# Shaping a minibinder against a head decoration protein

A phenylalanine on one strand of the target, a head decoration protein from Hyphomicrobiales, offers its ring to the first helix of a 78-residue minibinder. Nonpolar side chains surround it, and acidic ones lie nearby.

Target sequence: MKGQIKVGMVVGTGAALNVKLGWIPDFVEVFNVTDGDLVTSAFLGWVVPFSSGGTTEIRAGDVIVGATSGATATVTEVLLSSGTWAGGDAAGFFSVRSLTGTFGSENVKVGAGTNDATVTANVVHNVAFAVAAASATGNAALSRFEGVEATDARGFTIGSTVSESAKLLRYVAYRADQ

Starting binder: DASLRLRVRPDADGTLQLQVFLVEGRSERLLARARASASSPEERRFVMGMFLFFLKRRFGLSQEEIDDLMRQFDRQMQ

Modelled complex:
């Protein structure tokens, strides 16, 4: 699937505000154009921690399959925190999309191949980050909006703290290419 | 220069509250903040992973810079 980007504007309502994109972004920035002093950014992708990366590197675009759970996800990005694939001890994080099922603490493979890493535990999401003078640390300053696919309701939510009533908000939403 | 600050606060029921701050060294301005609850070491790793992806996307960090941040972070988690 190709990467997508949307740049747009909305007017804050004083309450949580859903921005419909037709897709789930993995990164969003929101600018308060009216006040000019607030930038709120968030990574909204799913993260799967891994260790024991084998000699067969797992790359963006690969579909990982849980050896026990049968869960599947498409890797969008790999961050190494230690080790190397060549050394057989790669460890770090996958950012993923198209998650089906739930990974446990288990081995994963690429498609029907051999086990190529060990993943740990469930994904965590709905974490918001504030940048610059912004101090929006409350519940879901920015979060995923999981609407029904048939209505193209998917996107992201701007929490009430950022969605200030009558303020013009500009946003950039991005989903990484696979 | 930027510095990474980890704050860990236990709740009464043993749940850990995790806060990670990235502060610009010269101005001490807050560049990024992440918050999550973690009931296990795996949840702490989720928060680290999300924070690293955020920093890479927001600031364009190289893998070498990410490696440095991870070593620094790991030392603070010991």
């Amino acid at each position: 699937m190709k990467g997508q980007i949307k740049v747009g504007m909305v007017v804050g309502t004083g309450a949580a505000l859903n921005v419909k994109l037709g897709w789930i972004p993995d990164f969003v920035e929101v600018f308060n154009v009216t006040d000019g002093d607030l930038v709120t950014s968030a990574f909204l992708g799913w993260v799967v921690p891994f260790s024991s990366g084998g000699t067969t590197e797992i790359r963006a675009g690969d579909v990982i399959v849980g050896a026990t759970s049968g869960a599947t996800a498409t890797v969008t990005e790999v961050l190494l925190s230690s080790g190397t694939w060549a050394g057989g001890d790669a460890a770090g994080f996958f950012s993923v999309r198209s998650l089906t099922g739930t990974f446990g603490s288990e081995n994963v493979k690429v498609g029907a191949g051999t086990n190529d890493a060990t993943v740990t535990a469930n994904v965590v999401h709905n974490v918001a980050f504030a940048v610059a003078a912004a101090s929006a640390t409350g519940n879901a300053a920015l979060s995923r909006f999981e609407g029904v696919e048939a209505t193209d309701a998917r996107g992201f939510t701007i929490g009430s703290t950022v969605s200030e009533s009558a303020k013009l908000l500009r946003y950039v939403a991005y989903r990484a290419d696979q | 220069d930027a510095s990474l600050r980890l704050r860990v606060r236990p709740d009464a029921d043993g749940t850990l509250q995790l806060q990670v701050f990235l502060v610009e060294g010269r101005s001490e301005r807050l560049l990024a903040r992440a918050r999550a609850s973690a009931s296990s070491p795996e949840e702490r790793r989720f928060v680290m992973g999300m924070f690293l992806f955020f920093l890479k996307r927001r600031f364009g960090l190289s893998q070498e810079e990410i490696d440095d941040l991870m070593r620094q972070f790991d030392r603070q988690m010991q």

All structures and outcomes here are computed predictions about the interface, not measurements.

That phenylalanine, target F93, meets binder R45, M48, L52 and F53. Further along helix 1, binder K56, R57 and R58 pair with the acidic group of target D26, E29 and E77. Helix 2 and strand 3 reach the target's loops. Each mutant is built on the template, the best binder so far, and every mutation is in the binder.

## Helix 1 and helix 2

The first mutant combines F54->W and R58->L, and in the model it appears to impair binding. In the template, F54 rests against target F27, S41, A42 and V131, while R58 forms a salt bridge with target E29. The mutant cannot be placed reliably. The larger ring may crowd its site, and leucine cannot pair with an acid, but the two effects are not separated.

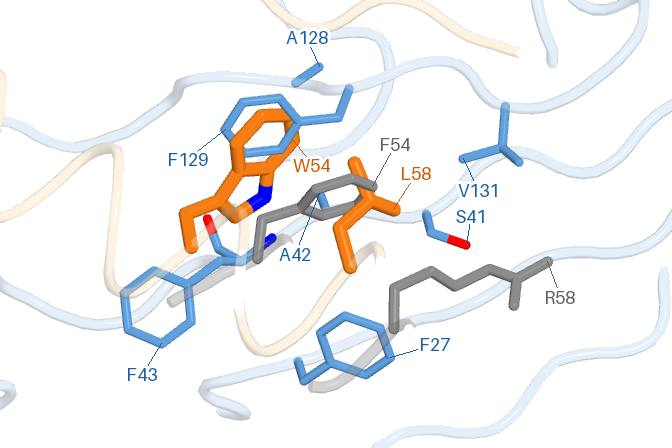
F54->W and R58->L laid onto the template's pose near target F27, S41 and V131, with old side chains gray, new ones orange and target residues blue. Here and below, any dashes link polar atoms that lie close in one sampled model; the description keeps to bonds found in a majority of the models.

Applied to helix 2, D67->R is predicted to benefit binding. The short aspartate only grazes target L80. Arginine lies along target L80, S81 and S82 and hydrogen-bonds to the backbone of G83. Its reach and hydrogen-bond donors probably suit a loop with accessible carbonyls. This mutant becomes the template.

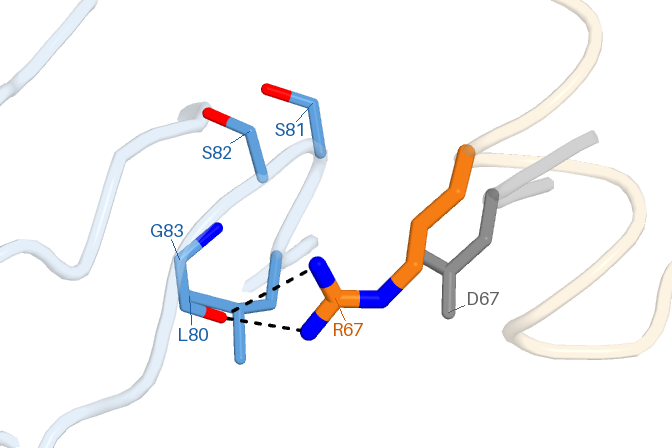
D67->R beside target L80, S81, S82 and G83.

The predicted consequence of G49->Y, in helix 1, is greatly weakened binding. The glycine sits just within reach of target V47 and F93, and with tyrosine no dependable complex emerges. Having no side chain here likely lets the helix approach closely.

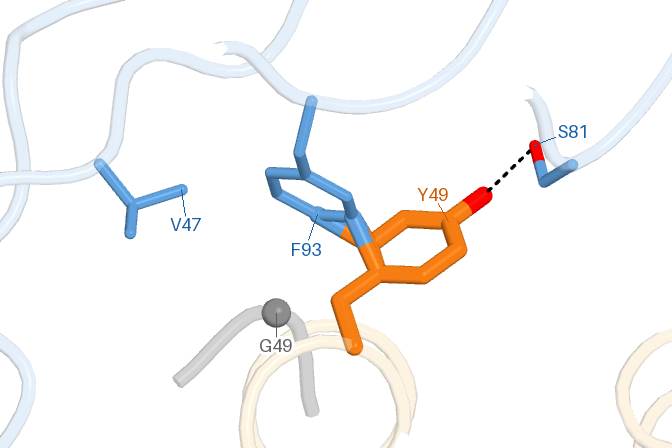
G49->Y with target V47, S81 and F93.

Should K56->Y and R67->S be made, recognition of the target is expected to deteriorate sharply. Binder K56 normally pairs with target E77 and leans on L79, while binder R67 holds the loop. The mutant's placement is uncertain, but tyrosine lacks the charge and serine the length, so either could contribute.

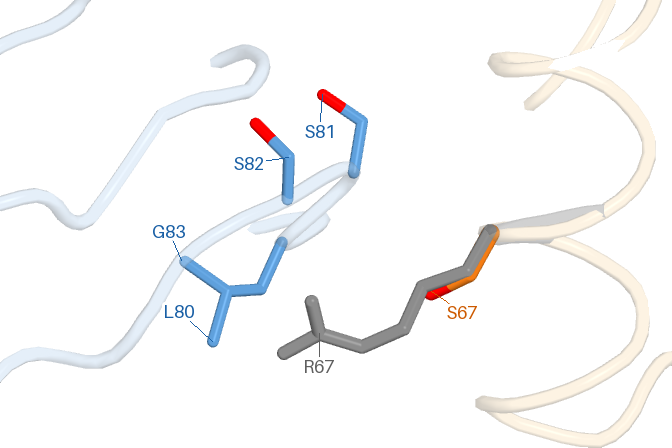
R67->S laid onto the template's pose beside target L80, S81, S82 and G83.

## The nonpolar patch and its acidic border

Modeled next is F53->R, which appears to impair binding severely. From helix 1, F53 nestles among target F43, V47, E77, L79, F93, F94 and S95. Arginine yields no trustworthy arrangement, plausibly because burying a charge in this largely nonpolar site costs too much, even with an acid nearby.

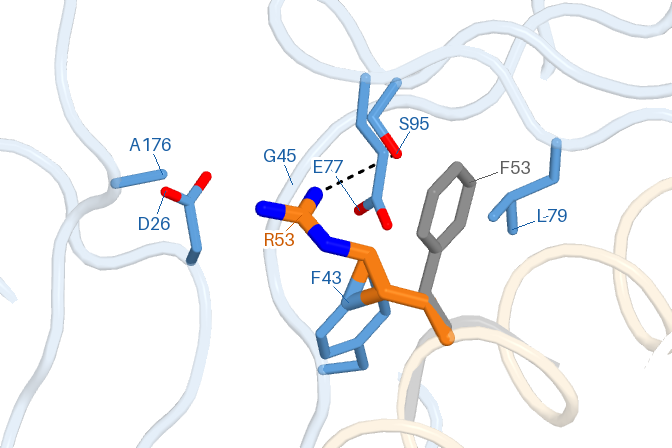
F53->R among target D26, F43, E77, L79 and S95.

One turn along the helix, R57->S is predicted to be detrimental to binding. Arginine forms salt bridges with target D26 and E77 and touches F27, whereas serine merely brushes that ring. The acidic border seems to call for a long, positive side chain.

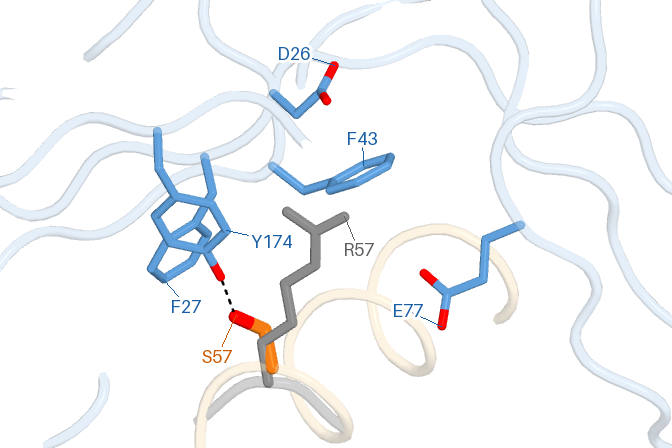
R57->S with target D26, F27 and E77.

For R45->W with F53->K, the computed consequence is much weaker binding. In the template, R45 lies against target P49 and F53 fills the nonpolar patch. The mutant has no convincing fit. Another charge at position 53 could be enough to explain this, leaving the tryptophan's effect unknown.

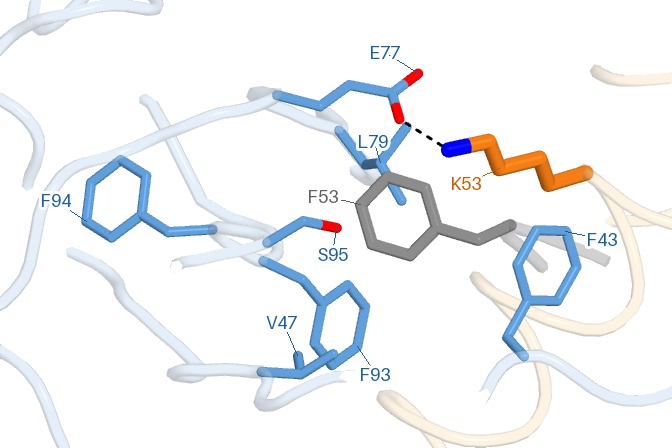
F53->K among target F43, V47, E77, L79 and F93.

If I66->M is made in helix 2, predicted recognition falls steeply. Isoleucine contacts target L79, and the methionine mutant cannot be positioned with confidence. Both residues are nonpolar, so the branched shape may matter, but the contacts do not explain so large a loss.

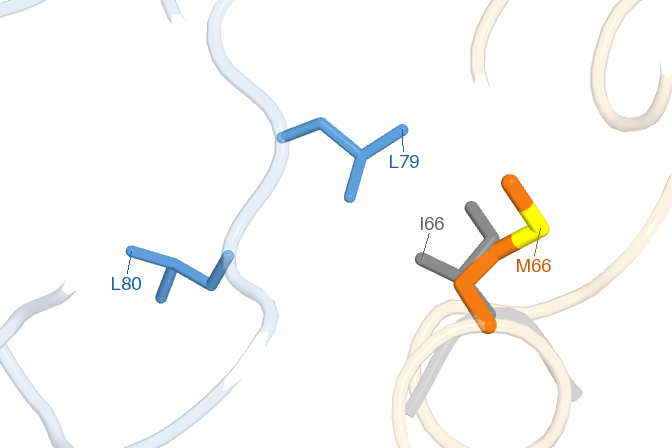
I66->M next to target L79 and L80.

Modeling L52->F with M70->K suggests badly impaired binding. Binder L52 and M70 both touch target F93, and M70 also meets target S81. No reliable complex results. Extra bulk or a new charge beside the target's ring might be responsible.

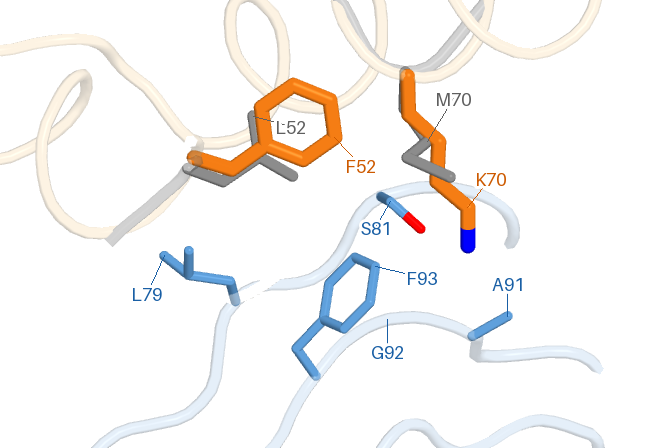
L52->F and M70->K laid onto the template's pose near target L79, S81 and F93.

## Strand 3 and helix 1

Applied together, R35->F and F53->T are predicted to be highly detrimental to binding. In the template, R35 of strand 3 touches target T137 and shares a backbone hydrogen bond with target A130. The mutant's position is unresolved. Threonine is probably too small to replace the ring at 53, though position 35 may share the blame.

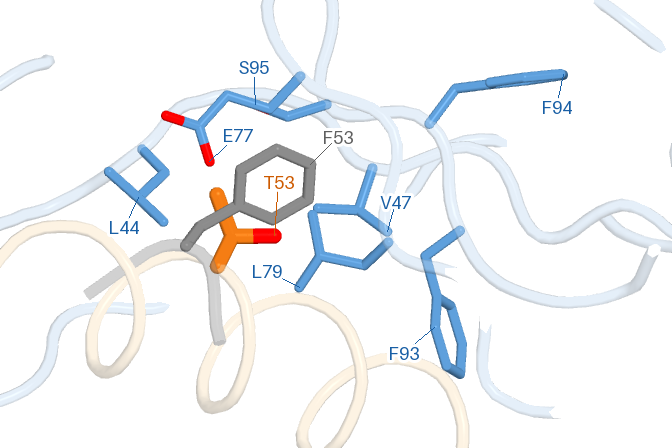
F53->T with target V47, L79, F93 and F94.

The expected consequence of A34->L is preserved binding. Alanine skims target A130 and V131, while leucine reaches target V127 and F129. Meanwhile, binder A36 loses target F129 and binder R57 loses target F27, so gains and losses may cancel. The template keeps its alanine.

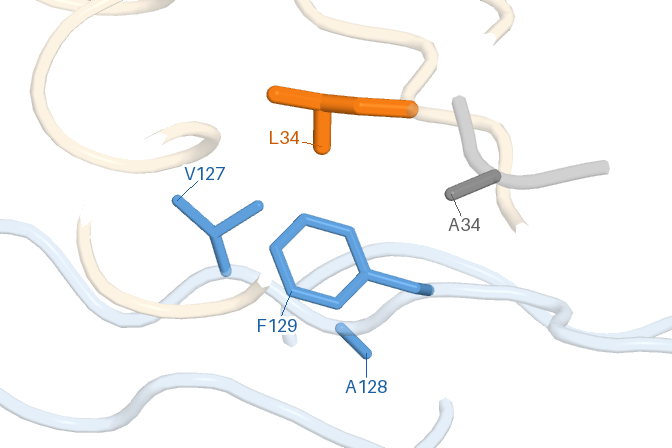
A34->L near target V127, A128 and F129, with the old binder laid onto the new pose.

Should F53->M and F54->Y be made, recognition is predicted to deteriorate greatly. The template's adjacent rings cover the patch around target F93 and the surface of target F27, S41, F129 and V131. The mutant finds no well-defined placement. Even conservative changes seem costly here, whether through the lost ring, the added hydroxyl or both.

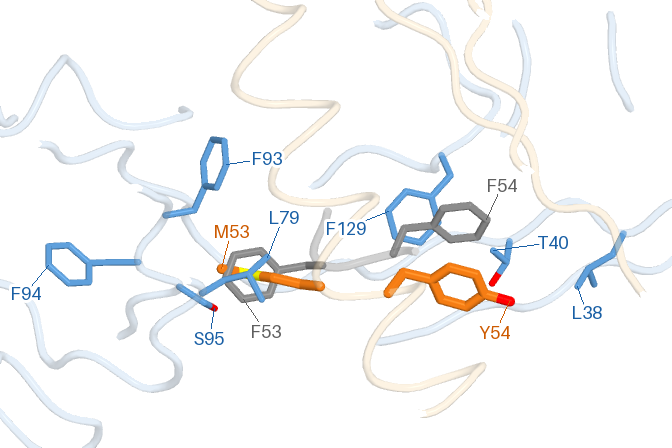
F53->M and F54->Y with target L38, T40, L79, F93 and F129.

Modeled in this case are L30->F and M50->A, which appear to enhance binding. On strand 3, L30 has no steady partner, but phenylalanine reaches target A132. On helix 1, M50 contacts target F43, V47, H125 and V127, whereas alanine only grazes target F43, V47 and F129. The binder shifts: its R33 gains a backbone hydrogen bond with target A130, and its A34 meets target F129 as A36 lets go. A smaller side chain may allow this resettling, but neither mutation is tested alone. Both enter the template.

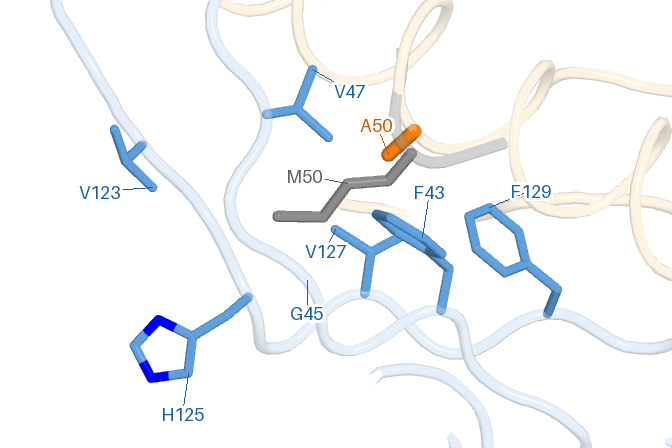
M50->A among target F43, V47, H125, V127 and F129.

In this template, G49->W is predicted to be very harmful to binding. Glycine lies close to target V47, L79 and F93, and tryptophan leaves no credible docking arrangement. As with tyrosine, there seems to be no room for a large ring.

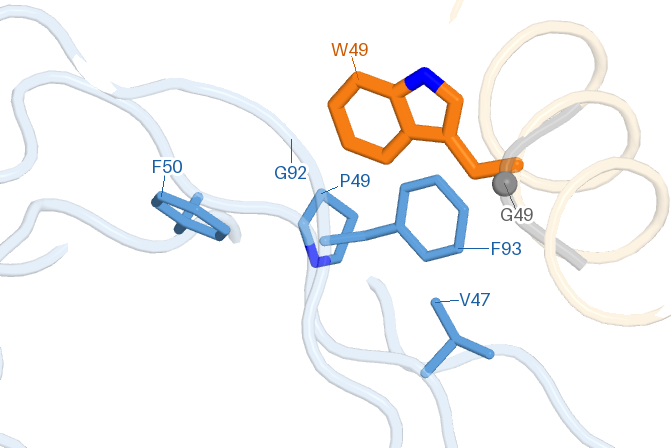
G49->W with target V47, P49 and F93.

## The surrounding target loops

The modeled consequence of R67->V with M70->F is weakened binding. Valine makes only glancing contact with target L80 and S81 and loses the hydrogen bond to G83. Phenylalanine keeps methionine's partners, target S81 and F93. The lost arginine is therefore the likelier cause, and the template stays unchanged.

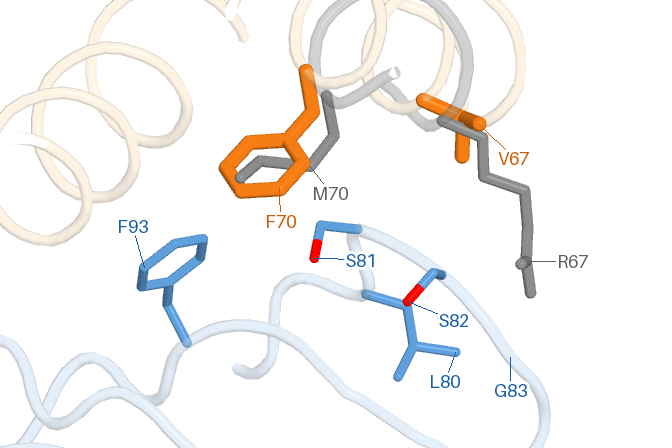
R67->V and M70->F beside target L80, S81, G83 and F93.

Should F46->I be made in helix 1, recognition is expected to improve. Phenylalanine touches target V47, N122, V123 and V124. Isoleucine meets target V47, P49, V123 and H125, and the binder's own V47 also gains target H125. A compact, branched side chain may fit better between strand and loop. The mutation is carried forward.

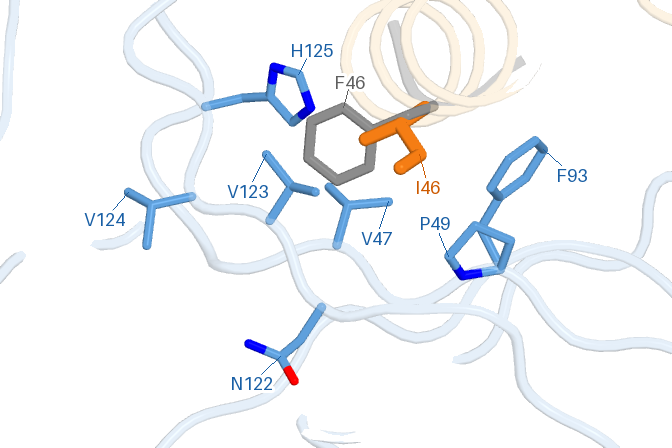
F46->I with target V47, P49, V123 and H125.

When R35->A and A36->M are modeled on strand 3, they appear to enhance binding. By now R35 only brushes the target, as does its replacement. Methionine keeps A36's contact with target V127 and extends to target A128 and N139. Binder R33 gains a hydrogen bond to the backbone of target S135, although helix 1 gives up contacts with target V123 and H125. Fuller packing against the loop may explain the gain, but the credit belongs to the pair, and both are kept.

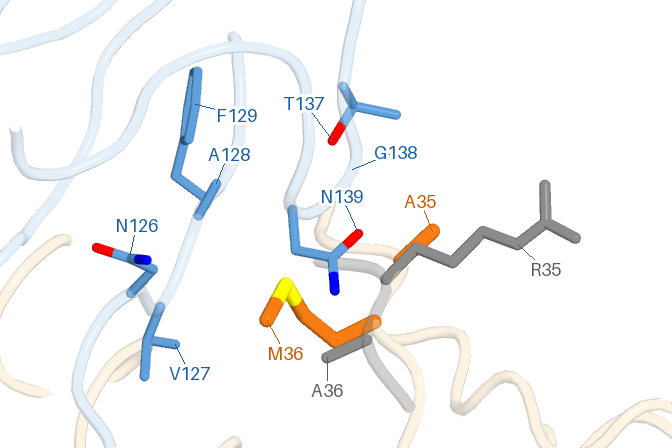
R35->A and A36->M near target V127, A128, T137 and N139.

## The interface as a whole

The best design carries L30->F, R35->A, A36->M, F46->I, M50->A and D67->R. It is predicted to bind far better than the starting binder, with a confidently modeled interface.

Final binder: DASLRLRVRPDADGTLQLQVFLVEGRSERFLARAAMSASSPEERRIVMGAFLFFLKRRFGLSQEEIRDLMRQFDRQMQ

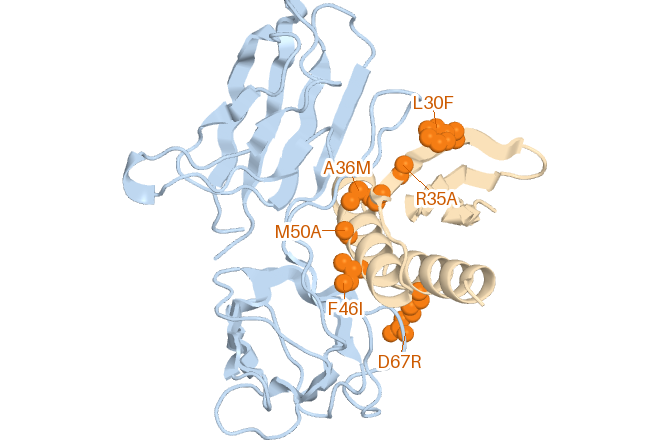
The final complex, with the target pale blue, the binder pale orange and side chains that differ from the start as orange spheres.

The predictions favor a binder that sets F53 into the patch around target F43, L79 and F93, with F54 alongside. They favor long, positive side chains at the edges: R57 for target D26 and E77, R67 for the backbone of target G83, and, less certainly, K56 and R58. Isoleucine is preferred at binder positions 46 and 66. Paired mutations support alanine at 35 and 50, phenylalanine at 30 and methionine at 36, and keeping L52 and M70 against target F93. The predictions disfavor large rings at binder position 49, replacing the ring at 53, and shortening the arginines at 57 and 67.